The surface that this nanobody covered on its target, small ribosomal subunit protein eS24 from Sulfolobaceae, ran across several strands and their adjoining loops to the end of a helix. It combined hydrophobic side chains, long charged ones and exposed backbone.

Target sequence: MSQAQQIKVSDKAEALVENLKENKVIGRKEIKIKVYHIGSPTPSRADIRKAISSFIGAKEDLVVIRKINTGYGAGISEATIHVYSEKDVLSKFEPAHLVNRGNKAKTQGEASG

Starting nanobody: EVKLVESGGGLVQPGGSLRLSCAASGFNIIFATMAWYRQTPGKQRDLVADIDIYGNTNYGDSVKGRFTISRDNTKNTVYLQMNSLKPEDTAVYYCTADAIGLPTPDGTGKSWGQGTQVTVSS

Predicted starting complex, target first:
């Protein structure tokens, strides 16, 4: 049916796209991934955002990690990700705490624009 | 950089077949609606076929039953199988990608390839 594609999140973690949805009316893509990190901690929001952004070809600041749930056995996680067409749209639909979460840890000091 | 490169065009006799390919780079096609358009000189670009992120396909009326759009996600490539070709199918064929979040120079989220010529002539 659909073909699975592996995404390298870190040296010890790989992800597969589990589900995709688009809302073209508001300009949002919704992505669920399953992250396999056996023997390693759950990857950070910043690591997942960077990997997904590179994989889909989107700018990191248009990507929001909604949640990360670590499943049974602590080596498999599921992440829910939203991707927006524009920053203004992202700001309207995402709570500020989710937008700001993880930015200080992994987002480098790129100029605010 | 988002890039689409079409290939597989050429000269073919009526009733013949061609398979067009569209190799994508800079993004993954599973996140995009991929489409083929065609244009004859002096006319607007017409939709030939598209395939959305869910795998649903649509075809222009003049090509239904003769053309098939498909994709190979492992090769990041989209195809157009063209059977039972007619002189009316002569055109430049363009591959497009349309996706939320796709960085394009014009900001529309829609990218176009350079086109490949298909000529159907006896």

Residues are numbered sequentially along each chain, without an antibody scheme. At the outset, the binder's CDR1 placed F31 against target L20, K29, I31, F55 and I56. In CDR2, I53 and Y54 lay along target residues L20 to E22, while CDR3 set I100 among target E22, K24, G27, R28, K29, Y84 and S85. Every structure and binding outcome described here was computed rather than measured.

## Round 1: F31Y, I100E and G101F

In the binder carrying F31Y, I100E and G101F, predicted recognition of the target was far poorer than in the starting design, which remained the running best. No reliable pose emerged. The mutations added a hydroxyl beside hydrophobic target residues, put a charge in place of a well-packed isoleucine and gave a glycine position a ring; any of these could have been responsible.

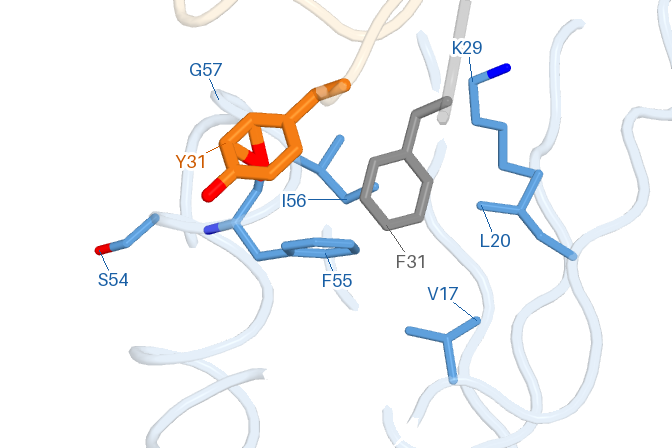
F31Y near target L20, K29, F55 and I56, with the old side chain in gray, the new one in orange and target residues in blue. Only one of the repeated predictions is pictured each time, with dashes for its possible hydrogen bonds; some don't hold up in repeat predictions, and the text doesn't count them.

## Round 2: Y54R, I100V and G101L

After Y54R, I100V and G101L, the binder was predicted to hold the target far more loosely than the running best did. Binder Y54 had rested against target K21 and hydrogen-bonded to the backbone of E22, but the variant could not be placed with confidence. Charge repulsion near that lysine, reduced packing at binder position 100 and crowding at 101 were all possible causes.

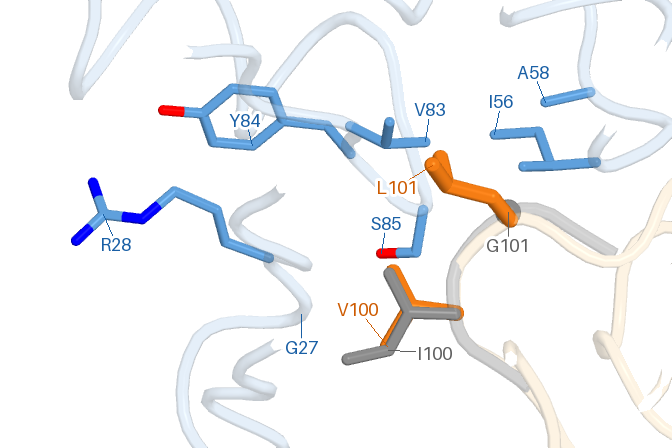
I100V and G101L laid onto the earlier design's pose, near target G27, R28, V83 and Y84.

## Round 3: A99G and P103A

With A99G and P103A in CDR3, computed affinity rose above that of the running best. Binder position 99 only grazed target K29, before and after. However, where P103 had merely brushed target G57, alanine formed a backbone-to-backbone hydrogen bond with it and leaned on target A58. Proline lacks an amide hydrogen, so restoring one plausibly helped, although neither mutation was tested alone. Both were carried forward.

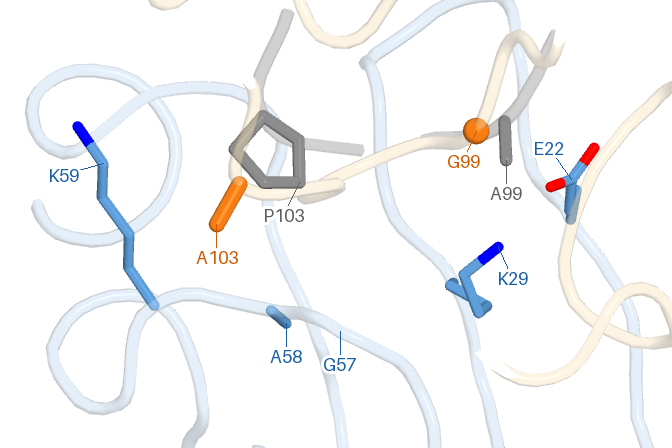
P103A and A99G with target K29, G57, A58 and K59.

## Round 4: I100F

Introducing I100F lowered predicted binding relative to the running best. Phenylalanine kept much of the isoleucine's packing, and its backbone gained a hydrogen bond to target K29, but it lost target K24 and Y84. Binder F31 also stopped packing against K29. A flat ring apparently fitted this site less well than a branched chain.

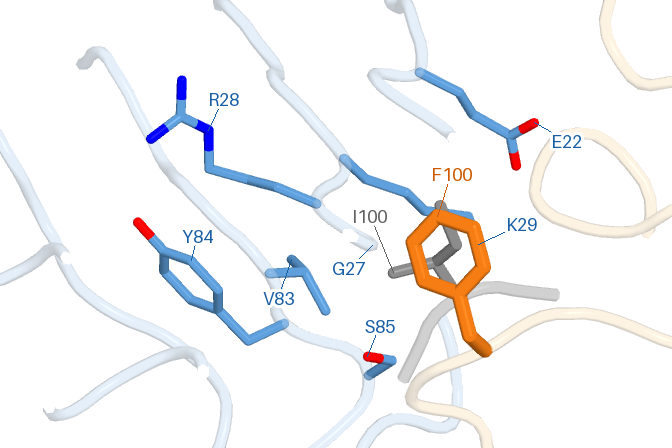
I100F among target E22, G27, R28, K29 and Y84.

## Round 5: I100L

With I100L, modelled binding was compromised relative to the running best. Leucine made a backbone hydrogen bond to target K29, but its packing was confined to E22, G27 and R28. Because leucine and isoleucine are isomers, the result suggested that the site was sensitive to where the side chain branched. I100 was retained.

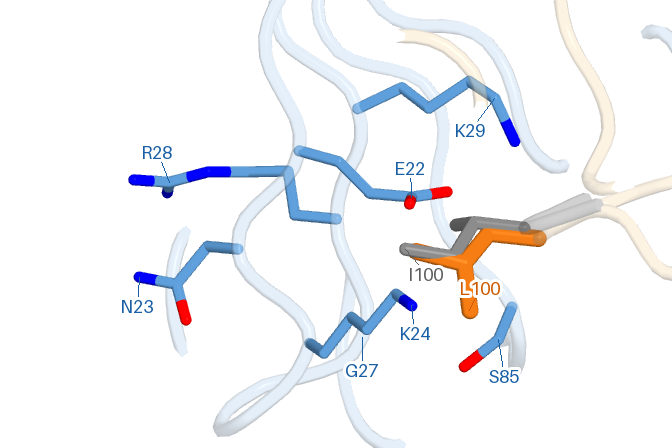
I100L among target E22, K24, G27, R28 and K29.

## Round 6: F27Y, I30V and L102Q

For F27Y, I30V and L102Q together, binding was expected to fall below the running best. Binder Y27 settled against target I56 and G57, V30 remained peripheral, and Q102 gave up leucine's packing on target G57.

Elsewhere, binder N28 switched its backbone hydrogen bond from target F55 to I56, binder G101 gained one with target K59, and binder I100 lost its packing against target E22 and K24. The new contacts seemingly failed to repay the losses, and the mutations were dropped.

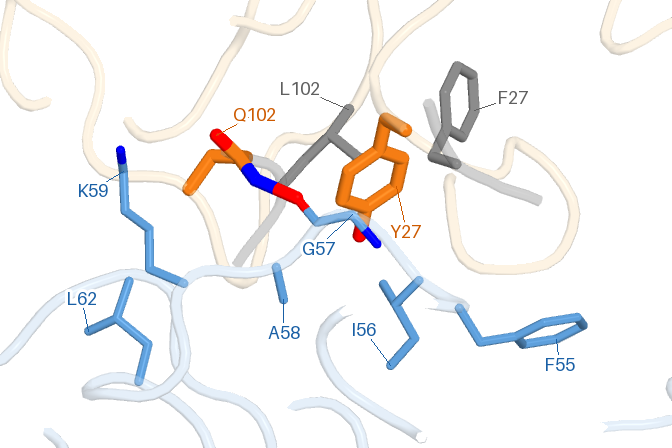
F27Y and L102Q near target I56, G57, K59 and L62.

## Round 7: I53D and G99R

In the I53D and G99R variant, predicted recognition was far poorer than in the running best, and no dependable complex was found. Binder I53 had lain against target L20, K21 and E22, so aspartate removed nonpolar surface and brought a negative charge near a glutamate. Arginine at binder position 99 might also have crowded or repelled target K29.

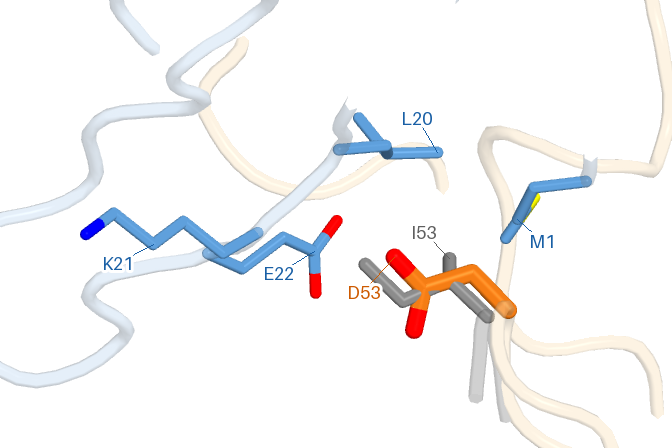
I53D laid onto the earlier design's pose, beside target L20, K21 and E22.

## Round 8: G101N

After G101N, the modelled binder held the target more loosely than the running best did. The CDR3 glycine had made only glancing contacts. Asparagine lay against target K29 and I56 and hydrogen-bonded to both, but binder L102 lost its packing on target G57. The added bonds may not have covered the cost of desolvating an amide or adjusting the loop.

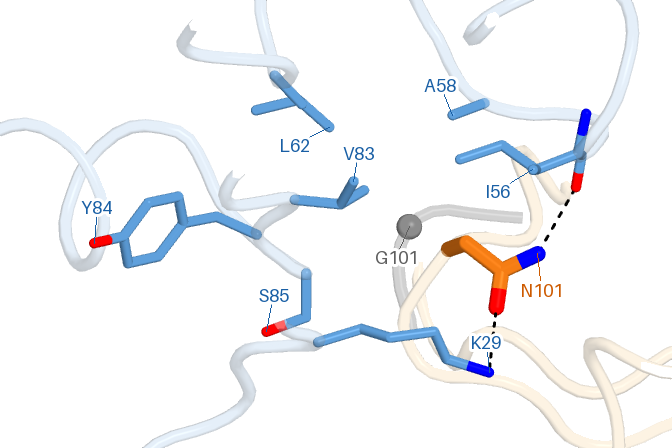
G101N with target K29, I56, A58 and V83.

## Round 9: F27D

The F27D variant's computed affinity sank far below that of the running best, with no trustworthy pose. Binder F27 had only skimmed target F55, I56 and G57, so its contacts did not explain so large a loss. The ring may have supported the shape of CDR1, or a charge may have been unwelcome beside the hydrophobic helix end.

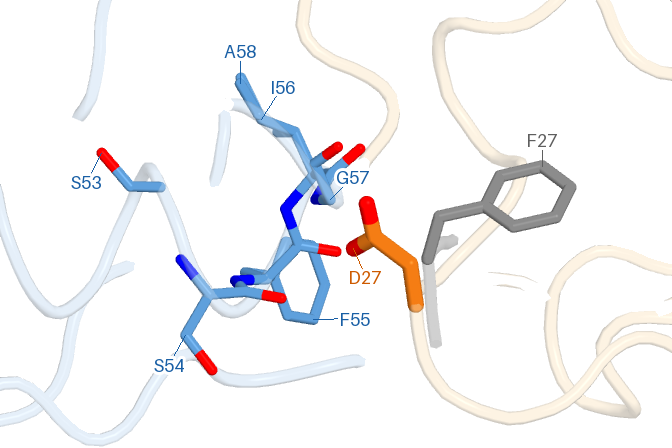
F27D laid onto the earlier design's pose, near target F55, I56 and G57.

## Round 10: I30F

Introducing I30F in CDR1 raised predicted binding above the running best. Isoleucine had scarcely reached target L20, whereas phenylalanine rested on target M1, a plausible pairing of a ring with a flexible nonpolar chain. Binder F31 also traded packing on target K29 for V17, and binder G101 gained a backbone hydrogen bond with target K59, so the benefit may have been partly indirect. The mutation was kept.

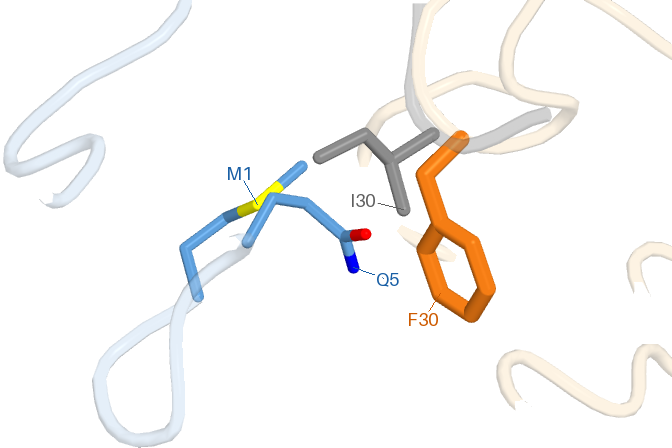
I30F with target M1 and Q5.

## Round 11: Y54N and G99N

With Y54N and G99N, modelled binding was severely compromised relative to the running best. The shorter binder N54 lost both the packing on target K21 and the hydrogen bond to E22. Binder N99 hydrogen-bonded to target K29 and the I56 backbone, yet CDR3 lost its backbone bond to target K59 and packing on A58. Removing the tyrosine was a likely cost, though either mutation could have contributed.

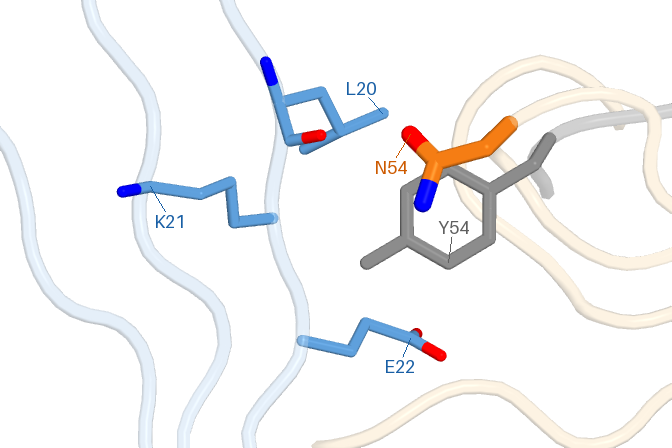
Y54N beside target L20, K21 and E22.

## Round 12: G26D, F30N and F31A

For G26D, F30N and F31A, all in CDR1, binding was expected to rise, and the variant became the running best. Binder D26 stayed at the margin, while position 30 moved from target M1 to Q5. Binder A31 gave up the ring's contacts with target Q5, V17, L20 and I31 but kept F55, I56 and its backbone hydrogen bond to K29.

In CDR3, the I100 backbone gained a hydrogen bond to target E22, while contacts with target A58 and K59 were lost. Smaller CDR1 side chains may have let the loops seat differently, but the contacts alone did not explain the gain.

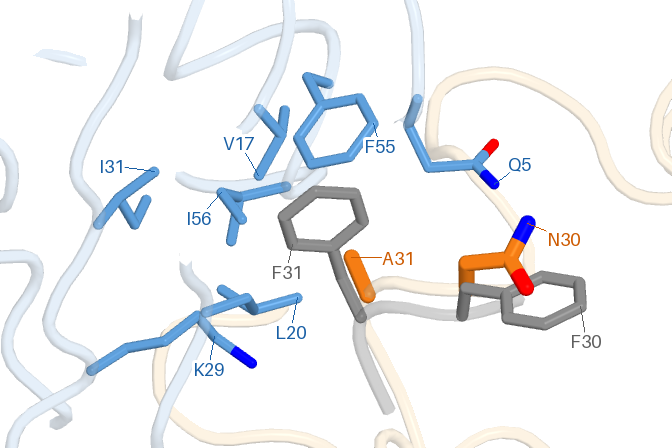
F31A and F30N with target Q5, L20, K29, F55 and I56.

## Round 13: D26G

In the D26G variant, predicted recognition was about equal to that of the running best, which kept D26. Either residue only brushed target S54 and G57. This reversal suggested that the preceding gain had come from binder position 30, position 31 or both.

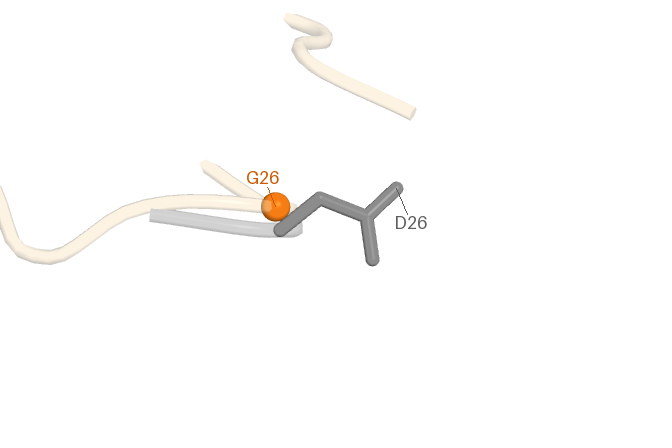
D26G, with no target residue close enough to be drawn.

## Round 14: F27M, N30I and A103Y

After F27M, N30I and A103Y, the binder was predicted to hold on about as tightly as the running best, which stayed in place. Binder M27 touched the helix end as lightly as phenylalanine had, and I30 exchanged target Q5 for Q3 and F55. Binder Y103 preserved the backbone bond to target G57 and added packing on K59. The mutations were either individually neutral or offset one another.

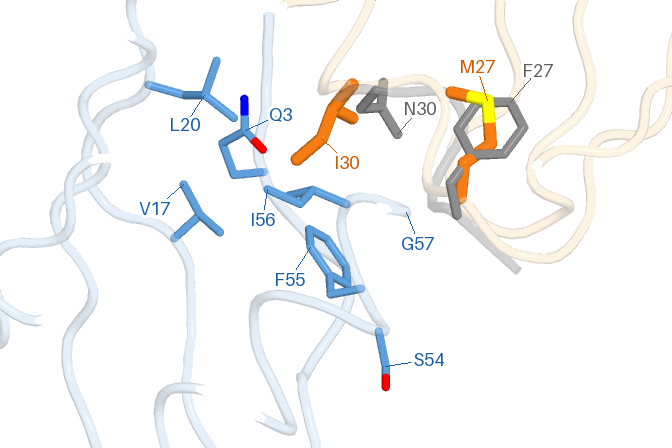
N30I and F27M near target Q3, F55, I56 and G57.

## Round 15: A31D

The A31D variant's computed affinity dropped far below that of the running best, and its position on the target became uncertain. Alanine had nestled against target F55 and I56. A carboxylate there would probably have had to shed water against nonpolar side chains that offered nothing in return.

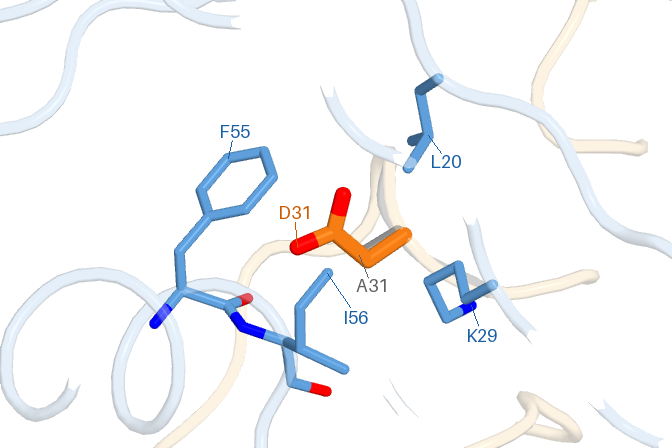
A31D laid onto the earlier design's pose, among target L20, K29, F55 and I56.

## Round 16: I53M, Y54R and I100H

Introducing I53M, Y54R and I100H sharply lowered predicted binding relative to the running best and left no convincing pose. The original residues had gripped the target strand from L20 to E22 and the site around target G27 and R28. Disturbing both areas probably removed too much complementary surface, although the individual effects could not be separated.

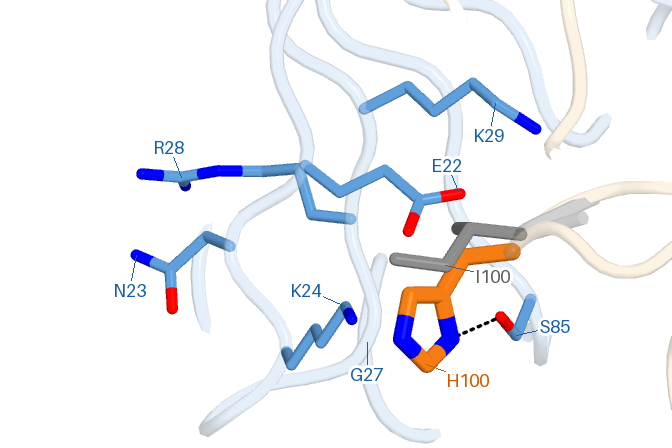
I100H with target E22, K24, G27, R28 and K29.

## Round 17: A103S

With A103S, modelled binding was essentially untouched, and the running best kept alanine. Serine made the same backbone-to-backbone hydrogen bond with target G57. Tyrosine had done so too, which suggested that the main chain mattered more here than the side chain.

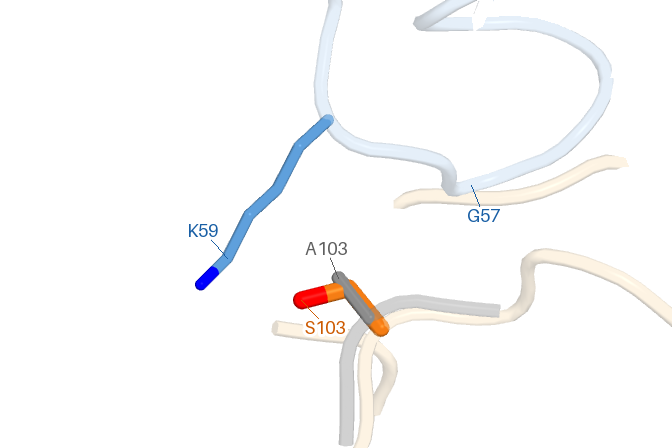
A103S beside target G57 and K59.

## Round 18: D26Q

For D26Q, binding was expected to hold level with the running best. The longer, neutral glutamine made the same faint contact with target S54 and G57 as aspartate, implying that the negative charge contributed little. The mutation was not adopted.

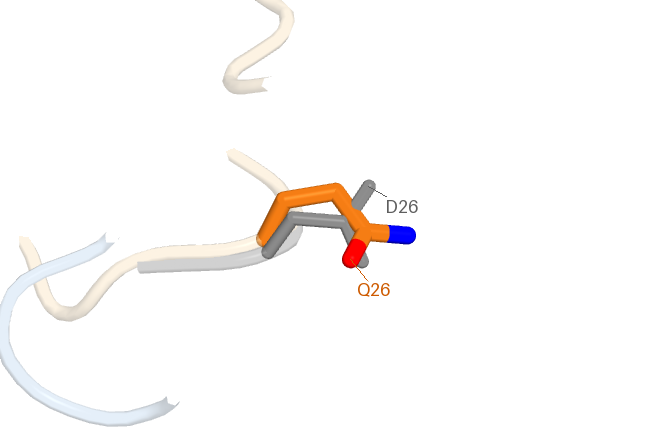
D26Q, with no target residue near enough to appear.

## Round 19: D26N

In the D26N variant, predicted recognition roughly matched that of the running best, which again stood. Asparagine kept aspartate's size without its charge and likewise only grazed target S54 and G57, consistent with a tolerant position on the rim of the interface.

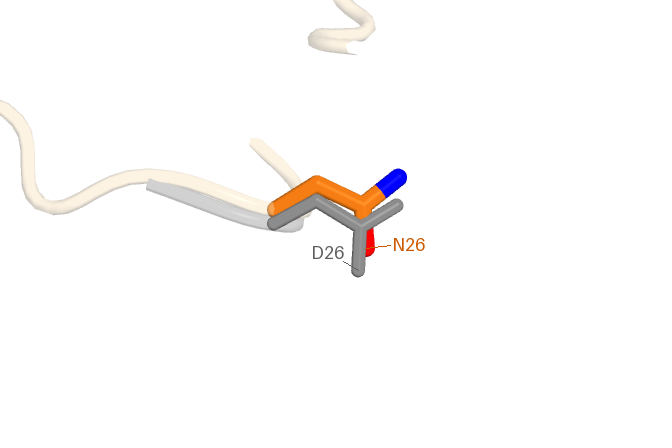
D26N, with no target residue within drawing range.

## What the target wanted from a binder

The best design overall came from round 12 and differed from the start by G26D, I30N, F31A, A99G and P103A. Its predicted binding was far better than the starting nanobody's, and its interface was modelled with confidence.

Final sequence: EVKLVESGGGLVQPGGSLRLSCAASDFNINAATMAWYRQTPGKQRDLVADIDIYGNTNYGDSVKGRFTISRDNTKNTVYLQMNSLKPEDTAVYYCTADGIGLATPDGTGKSWGQGTQVTVSS

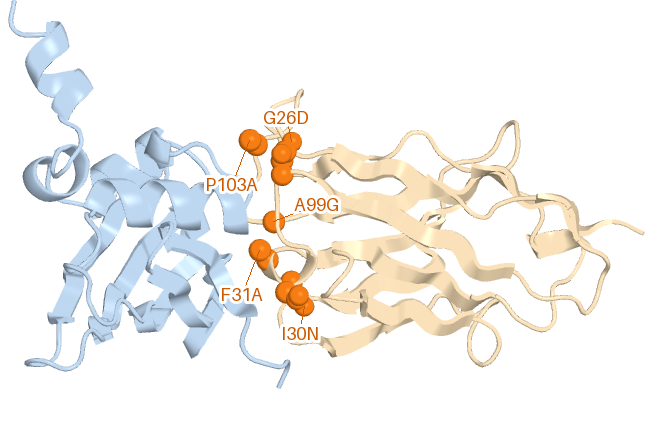
The whole final complex, with the target in pale blue, the binder in pale orange and side chains that differ from the start as orange spheres.

The predictions favored isoleucine at binder position 100, where it reached from target E22 to Y84 and outperformed both leucine and phenylalanine. They also favored keeping hydrophobic I53 and aromatic Y54 along the target strand from L20 to E22, although these were changed only in combinations. At binder position 31, a small nonpolar side chain sufficed against target F55 and I56. Hydrogen bonds from the binder's backbone completed the interface, joining N28 to target F55, A31 to K29, I100 to E22 and A103 to G57. That last bond formed with every residue tried except proline.

Binder position 26 was permissive, and position 30 accommodated both polar and nonpolar residues. The predictions argued against aspartate at binder positions 27 and 31, and against replacing G101, where even an asparagine that added hydrogen bonds weakened modelled binding.